Researcher: The target is a CdiI family contact-dependent growth inhibition immunity protein from Pseudomonadota, with the sequence: MMRRSSHTNYKLLETQIYEYKGSYFVLEMCQQGQVLLPQHGSEQLASEFCALSAKLDRDVGAEELGQATLKALNDFDTQAHSFDEYDIAGRNKVVSGWFGARGMGILEKNCRVVQVLRYLERGEIRVVPFDNHNRINWNGPMEEKAVSLSGNAGAFEVGRTVQSAFLSATYHPKREDPVS

The starting design is a 66-residue minibinder: MKKFDDWLFRTVIVPRDQAEKRFEEFVEDLKKKFKGNRIEVQPHIQEFPDDPDMILLTMHIKLYKR

Here is the predicted structure of the unmutated complex.
């Protein structure tokens, strides 16, 4: 009897939080198979956009931001993906619609992103700002600015850490107002 | 320069010593799937603390109209 490696089912939860036009958009992610990549041995898909979990005013307090972040982490992979993986234009219209953006290009140019990961085996929450300013390594995680928290961290601590990470995250160098 | 048409993400957990090979395979699969489109792909590697032999490979994709 042949079985996959014991490492093919790593327990990883993820959310990404987008700051755009004065709001935070907290995303529910899922571990659905990527149509674009074959699965190879111990390879596992860690995340894909699934739904908008919460929209919050940028000046929201740390407690509420942390509650939304933790909820989105706990909701990871609780829904089947809702997109036809062969209809990229349709997917992008739905996704950009969550933000009220006319398209993914407008979102890219006007957002900042913070990634939040939960590593269930170590009991660790990791908060990672993204570098949207660097056009050579565009939208790269800023690992040197990442902050690790206990997996038992409460909403206030998580929210404060996310707020701090946004101070490090960067906008695209050609940031512009949303088109009307 | 043409504006990009679409923006996609994908993140996978792969062995550290296979990251380049898996990225190359991903790019080849994208070229087959989106034959005729100009494609830009940016890989990013992040540590995976649950297993130091593994990494997170995040791929950001821009598709441009023909």
């Amino acid at each position: 009897m042949m079985r996959r490696s014991s490492h093919t089912n790593y327990k990883l939860l993820e959310t990404q939080i987008y700051e755009y036009k004065g709001s935070y958009f907290v995303l529910e992610m899922c571990q659905q198979g990527q149509v674009l990549l074959p699965q190879h041995g111990s390879e596992q898909l860690a995340s894909e956009f699934c739904a908008l979990s919460a929209k919050l005013d940028r000046d929201v307090g740390a407690e509420e931001l942390g509650q939304a972040t933790l909820k989105a982490l706990n909701d990871f992979d609780t829904q089947a993906h809702s997109f036809d993986e062969y209809d990229i234009a349709g997917r992008n219209k739905v996704v950009s619609g969550w933000f009220g953006a006319r398209g993914m290009g407008i979102l890219e140019k006007n957002c900042r992103v913070v990634q939040v990961l939960r590593y269930l085996e170590r009991g660790e929450i990791r908060v990672v700002p993204f570098d949207n300013h660097n056009r050579i390594n565009w939208n790269g995680p800023m690992e040197e600015k990442a902050v690790s928290l206990s997996g038992n961290a409460g909403a206030f601590e998580v929210g404060r850490t996310v707020q701090s990470a946004f101070l490090s995250a960067t906008y695209h160098p050609k940031r512009e107002d949303p088109v009307s | 320069m043409k504006k990009f048409d679409d923006w996609l993400f994908r993140t996978v957990i792969v062995p550290r010593d296979q990251a380049e090979k898996r990225f190359e395979e991903f790019v080849e699969d994208l070229k087959k799937k989106f034959k005729g489109n100009r494609i830009e792909v940016q890989p990013h590697i992040q540590e995976f603390p649950d297993d130091p032999d593994m990494i997170l490979l995040t791929m950001h994709i821009k598709l441009y109209k023909r």

Where does it sit?

Modeller: Its first strand runs along target residues Q44 to F49 and reaches the target's helical I88, R91 and M104. Its helix covers target L36 and L37, its second strand meets the target loop around W138, and the following binder loop touches target Y10 and Y119. Structures and binding changes alike come from a prediction model's assessment of each variant, not from measurement.

Researcher: What do V12→M and L30→M do to the binder?

Modeller: Predicted binding is essentially unchanged, so the starting design remains the parent sequence. On the first strand, M12 touches target A46 instead of E43 and L45, while helix position 30 loses target L36. Backbone hydrogen bonds to target Q44 and A46 disappear, perhaps offset by new contacts with target F130 and W138.

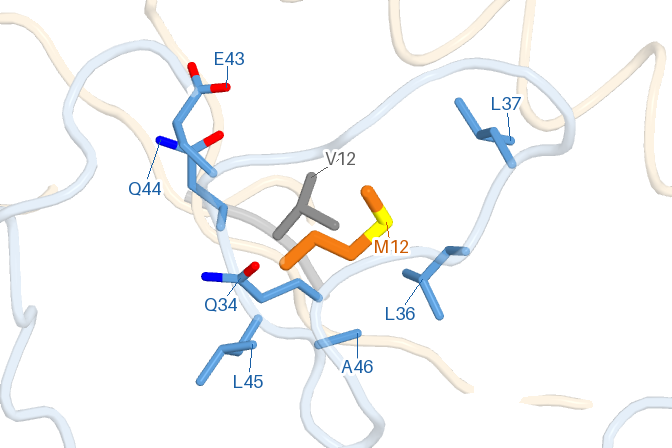
V12→M is shown with the old side chain gray, the new one orange and target residues, including E43, L45 and A46, blue. Dashes in these pictures mark polar contacts in a single prediction; the description keeps to bonds found in a majority of the models.

Researcher: What about R38→D with H60→K?

Modeller: This candidate is predicted to improve binding and becomes the parent sequence. On the third strand, H60 rests against target W138 and N139. The flexible, positive lysine keeps W138, hydrogen-bonds to its backbone and forms a salt bridge with target E108. Binder position 38 has no lasting contact either way, so K60 is the likelier contributor, though the substitutions are not tested separately.

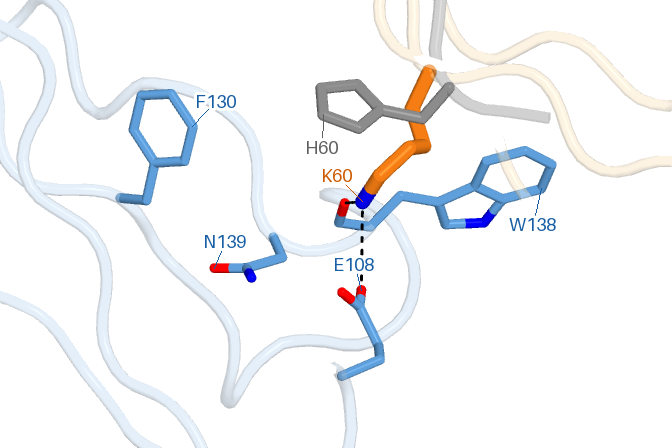
H60→K is shown with target E108, F130, W138 and N139.

Researcher: How do E25→S and D51→W fare?

Modeller: The modelled interface deteriorates sharply. In the parent sequence, helix residue E25 only grazes target H40, while loop residue D51 hydrogen-bonds to target Y10. Replacing that small acceptor with a bulky ring may be costly, but the candidate cannot be placed reliably, so its contacts offer no explanation.

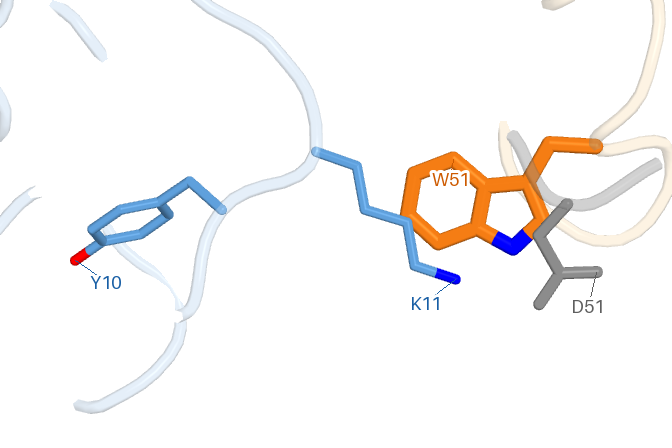
D51→W is shown beside target Y10 and K11.

Researcher: And W7→S with R10→F, both on the first strand?

Modeller: The pair underperforms in silico. Binder W7 lies against target Y18, F49 and M104, whereas serine offers just a hydrogen bond to target E108. F10 reaches target L36, L37 and A46 but gives up arginine's salt bridges with target E48 and E85. The lost hydrophobic surface, the lost charge pairing or both could be responsible.

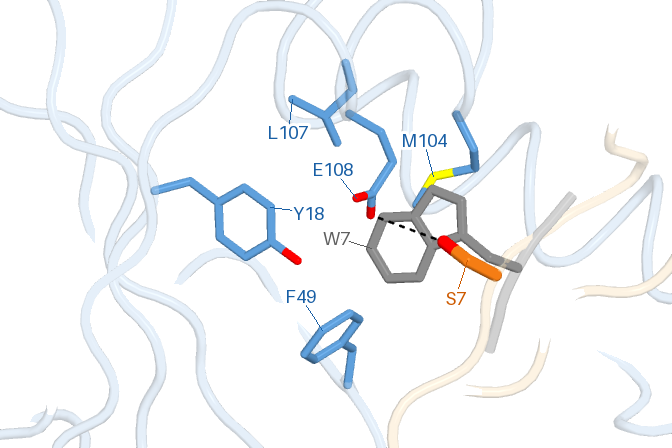
W7→S is shown among target Y18, F49, M104 and E108.

Researcher: What happens with L8→Q and H44→W?

Modeller: The modelled interface improves, and both substitutions join the parent sequence. Q8 keeps leucine's contact with target R91, and its amide adds a hydrogen bond to the backbone of target E85. On the second strand, W44 gives up histidine's bond to target N137 but spreads across the target loop from W138 to P141. Either the added bond or the broader ring could explain the gain.

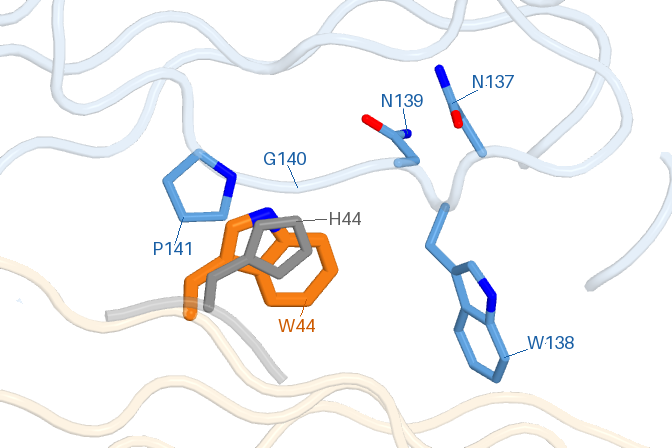
H44→W is shown against target residues N137 to P141.

Researcher: Suppose V12→M is paired with Q46→A.

Modeller: That is predicted to impair binding. M12 touches target Q44 and A46, as valine does. On the second strand, alanine cannot make the hydrogen bonds from binder Q46 to target Q115 and E143, and neighbouring E47 loses its backbone bonds to target Y119 and E143. This polar network seems the likelier source of the loss.

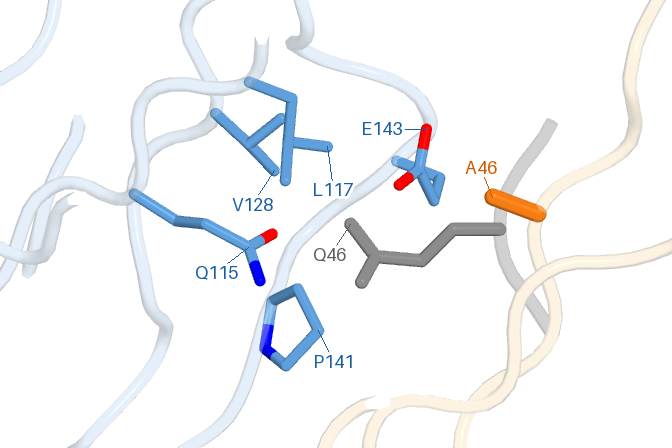
Q46→A is shown with target Q115, P141 and E143.

Researcher: What comes of I13→L and W44→L?

Modeller: This candidate underperforms the parent sequence in silico. Binder position 13 loses its packing against target Y10 and its backbone bond to target Q44. Leucine at binder position 44 retains only P141 of the target loop that tryptophan covers. Both replacements are hydrophobic, which suggests that shape and size matter at one or both sites.

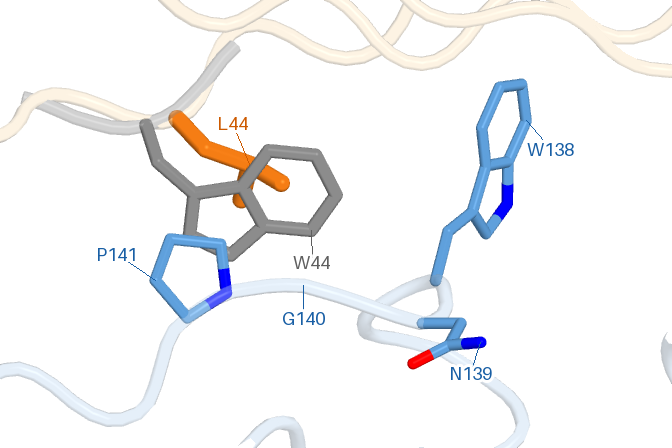
W44→L is shown against target W138, N139, G140 and P141.

Researcher: How about R22→M and F26→Y in the helix?

Modeller: Together they are predicted to impair binding. M22 touches target L37 and H40 but lacks arginine's hydrogen bond to target Q44. Y26 meets target L36 in place of V35, L37 and Q44, possibly because its hydroxyl fits poorly in a largely nonpolar patch.

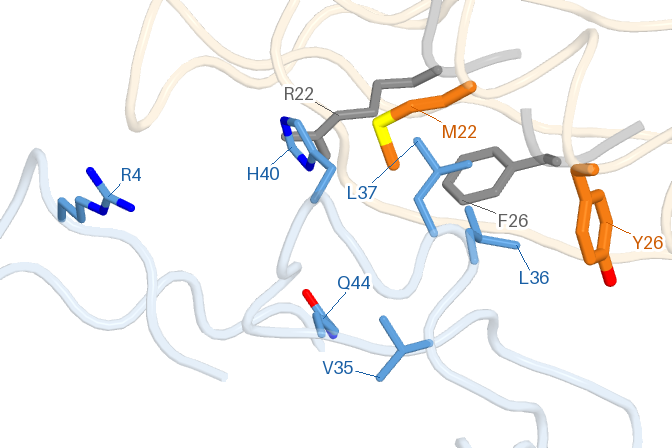
R22→M and F26→Y are shown with target V35, L36, L37, H40 and Q44.

Researcher: And F26→Y with F4→L?

Modeller: Here too the modelled interface deteriorates. Near the binder's N terminus, F4 covers target M104 and G105, while the smaller leucine hardly reaches the target. Y26 contacts target L36 and L37, again losing V35 and Q44. That repetition casts suspicion on tyrosine, although it never appears alone.

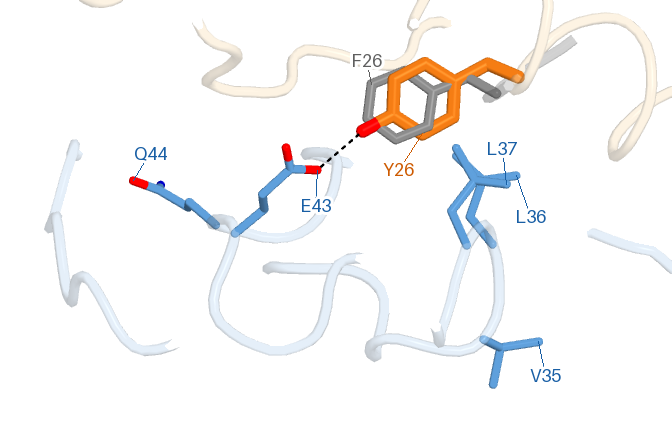
F26→Y is shown beside target V35, L36, L37 and Q44.

Researcher: What do D5→E and D29→L change?

Modeller: The candidate performs about the same in silico, and the parent sequence stays. E5 preserves aspartate's contact with target I88 and its bond to target N92, which uses the binder backbone and so needs no particular side chain. In the helix, L29 settles against target V35 and L37, where aspartate only skims the surface, yet brings no evident benefit.

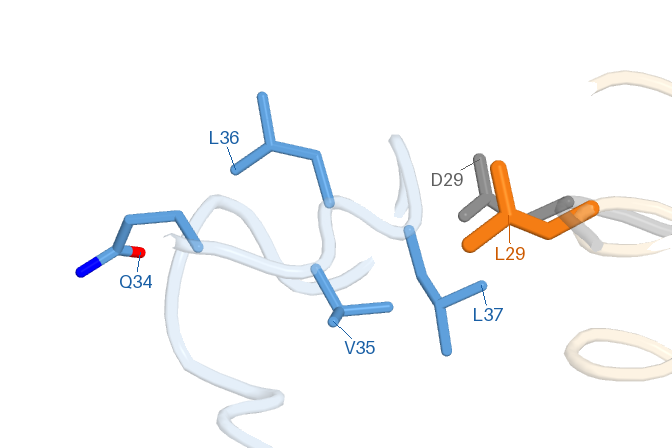
D29→L is shown with target Q34, V35, L36 and L37.

Researcher: What about V14→T with E47→I?

Modeller: The modelled interface holds level, and neither is kept. Binder position 14 only brushes target Q44 in both forms. In the loop, I47 adds packing against target R126 and E143 while keeping the backbone bonds to target Y119 and E143. The main chain may be what counts there.

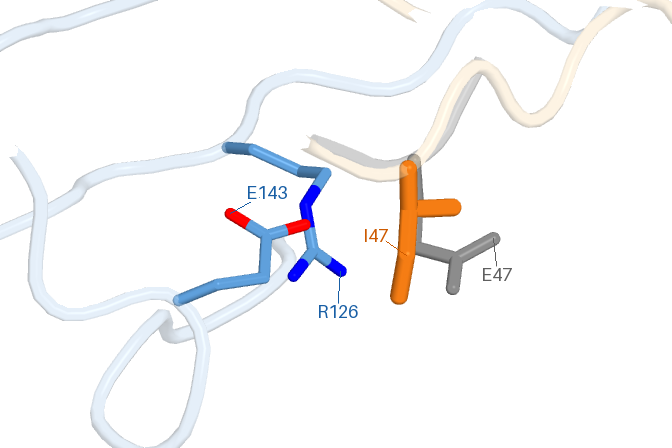
E47→I is shown beside target R126 and E143.

Researcher: How does R10→A combine with D51→W?

Modeller: It is predicted to impair binding severely. Alanine removes binder R10's salt bridge with target E48 and its contact with target A46. W51 still touches target Y10 but without aspartate's hydrogen bond, and the binder loop loses backbone bonds to target R122 and E143. Both candidates carrying W51 fall far behind, though each has another substitution that could contribute.

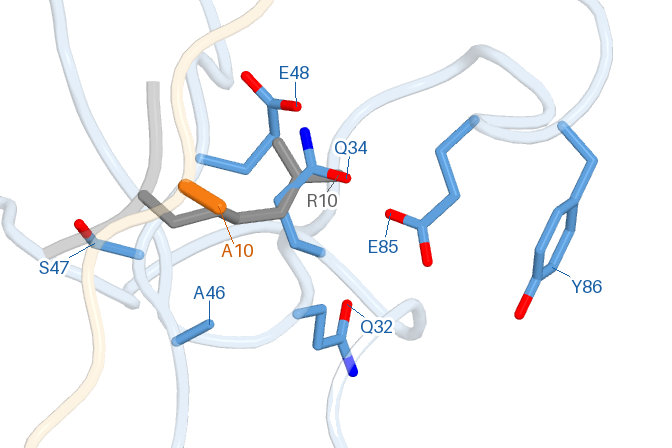
R10→A is shown with target Q34, A46, E48 and E85.

Researcher: And F34→Y with I61→T?

Modeller: In silico, the pair underperforms. Binder loop residue F34 sits against target Y86 and I88; tyrosine keeps I88 but trades Y86 for a bond to the backbone of target E85. Binder Q8 loses its own bond to that backbone, suggesting competition, and binder D51 parts from target Y10. I61 scarcely touches the target and T61 makes no stable contact, so any effect there may act through the binder's fold.

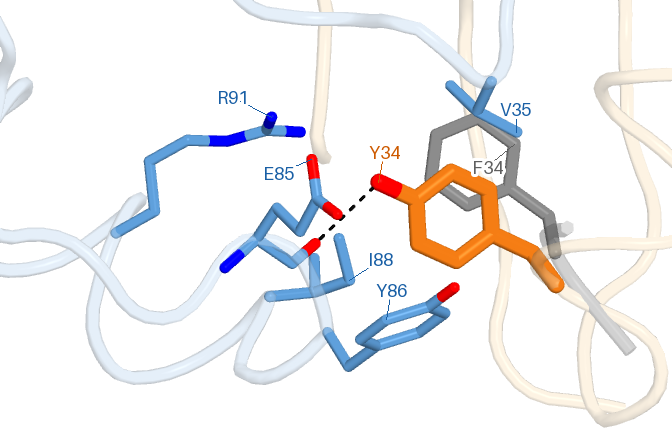
F34→Y is shown near target E85, Y86 and I88.

Researcher: What follows from D6→S and F48→H?

Modeller: The modelled interface deteriorates. On the first strand, S6 hydrogen-bonds to target R91 and N92, but lacks aspartate's salt bridge with R91 and packing against I88. Nearby binder residues also lose contacts. In the loop, H48 keeps phenylalanine's partners, target Y10 and Y119, so the visible losses point toward S6 without clearing the more polar histidine.

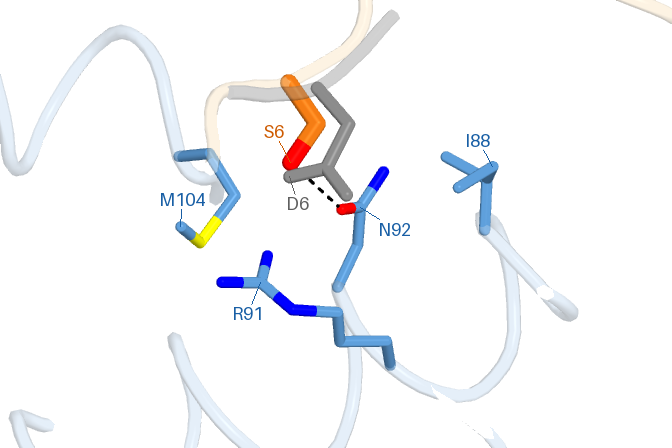
D6→S is shown with target I88, R91 and N92.

Researcher: How do N37→V and V41→M compare?

Modeller: They leave predicted binding much as it is and are not carried forward. Binder loop position 37 goes from grazing target I88 to packing against it, while position 41 stays at the fringe of target W138. These peripheral sites appear to tolerate both substitutions.

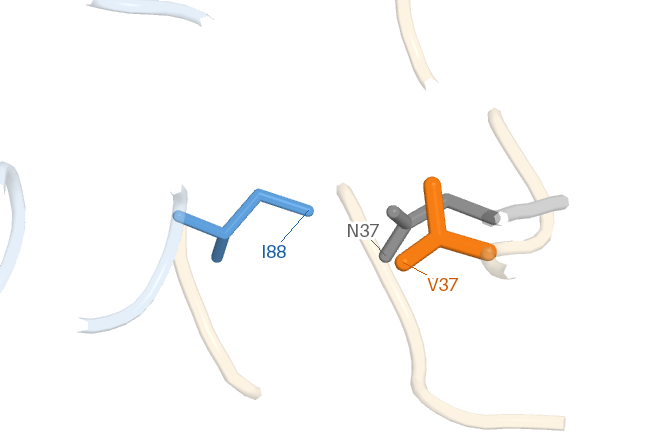
N37→V is shown beside target I88.

Researcher: What about R10→E with M54→Q?

Modeller: That candidate underperforms in silico by a wide margin. It has no dependable modelled placement, so only the parent's contacts offer clues. Glutamate would put a negative charge where binder R10 pairs with target E48, plausibly turning attraction into repulsion. On the third strand, glutamine would make M54's contact with target Y10 more polar.

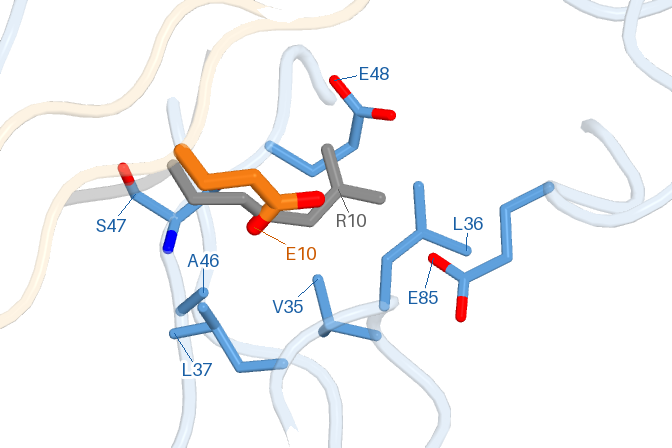
R10→E is shown with target A46, S47, E48 and E85.

Researcher: And Q8→M with D50→Q?

Modeller: The combination is predicted to impair binding. M8 still touches target R91 but loses the bond to the backbone of target E85, a bond leucine also lacks. Q50 keeps the loop's contacts, adds a bond to the backbone of target L120 and removes a negative charge near target E121. Those changes look favorable, so losing Q8's amide is the more plausible cause.

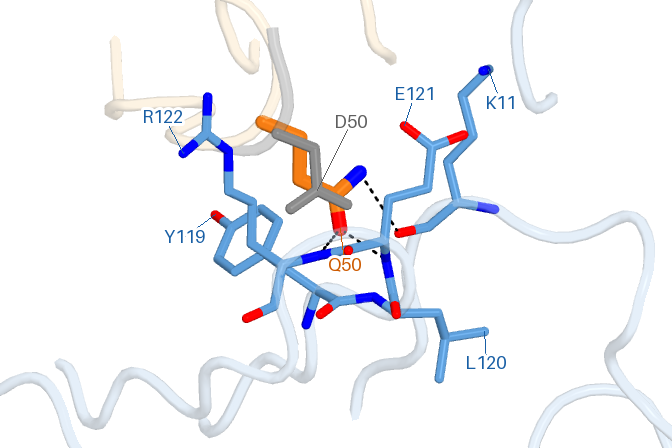
D50→Q is shown with target Y119, L120, E121 and R122.

Researcher: Which design comes out best overall?

Modeller: The one carrying L8→Q, R38→D, H44→W and H60→K. It far outperforms the starting design in silico, with a confidently predicted interface. Its sequence is: MKKFDDWQFRTVIVPRDQAEKRFEEFVEDLKKKFKGNDIEVQPWIQEFPDDPDMILLTMKIKLYKR

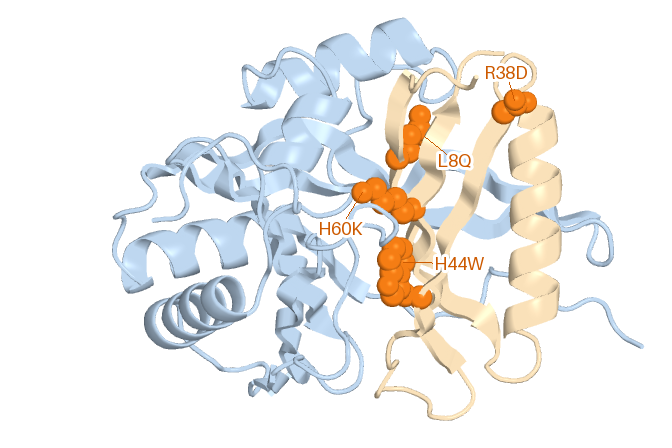
The whole final complex is shown with the target pale blue, the binder pale orange and the side chains that differ from the start as orange spheres.

Researcher: So what does this target want from a binder?

Modeller: Substitutions come in pairs here, so individual preferences are inferences. On the binder's first strand, the predictions favor a large aromatic at 7 for target Y18, F49 and M104, and isoleucine at 13 for target Y10. They also favor an acid at 6 for target R91, a hydrogen-bond donor at 8 for the backbone of target E85, and a positive charge at 10 for target E48.

Elsewhere, they favor a broad ring at 44 over the target's W138 loop, an amide at 46 for target Q115 and E143, aspartate at 51 for target Y10, and lysine at 60 for target E108. Binder phenylalanines at 4, 26, 34 and 48 supply nonpolar packing.

The predictions argue against shrinking the aromatic anchors, adding hydroxyls at 26 or 34, removing or reversing the charge at 10, and placing tryptophan at 51. Extra hydrophobic contact at 29, 37 or 47 appears tolerated but brings no clear predicted gain.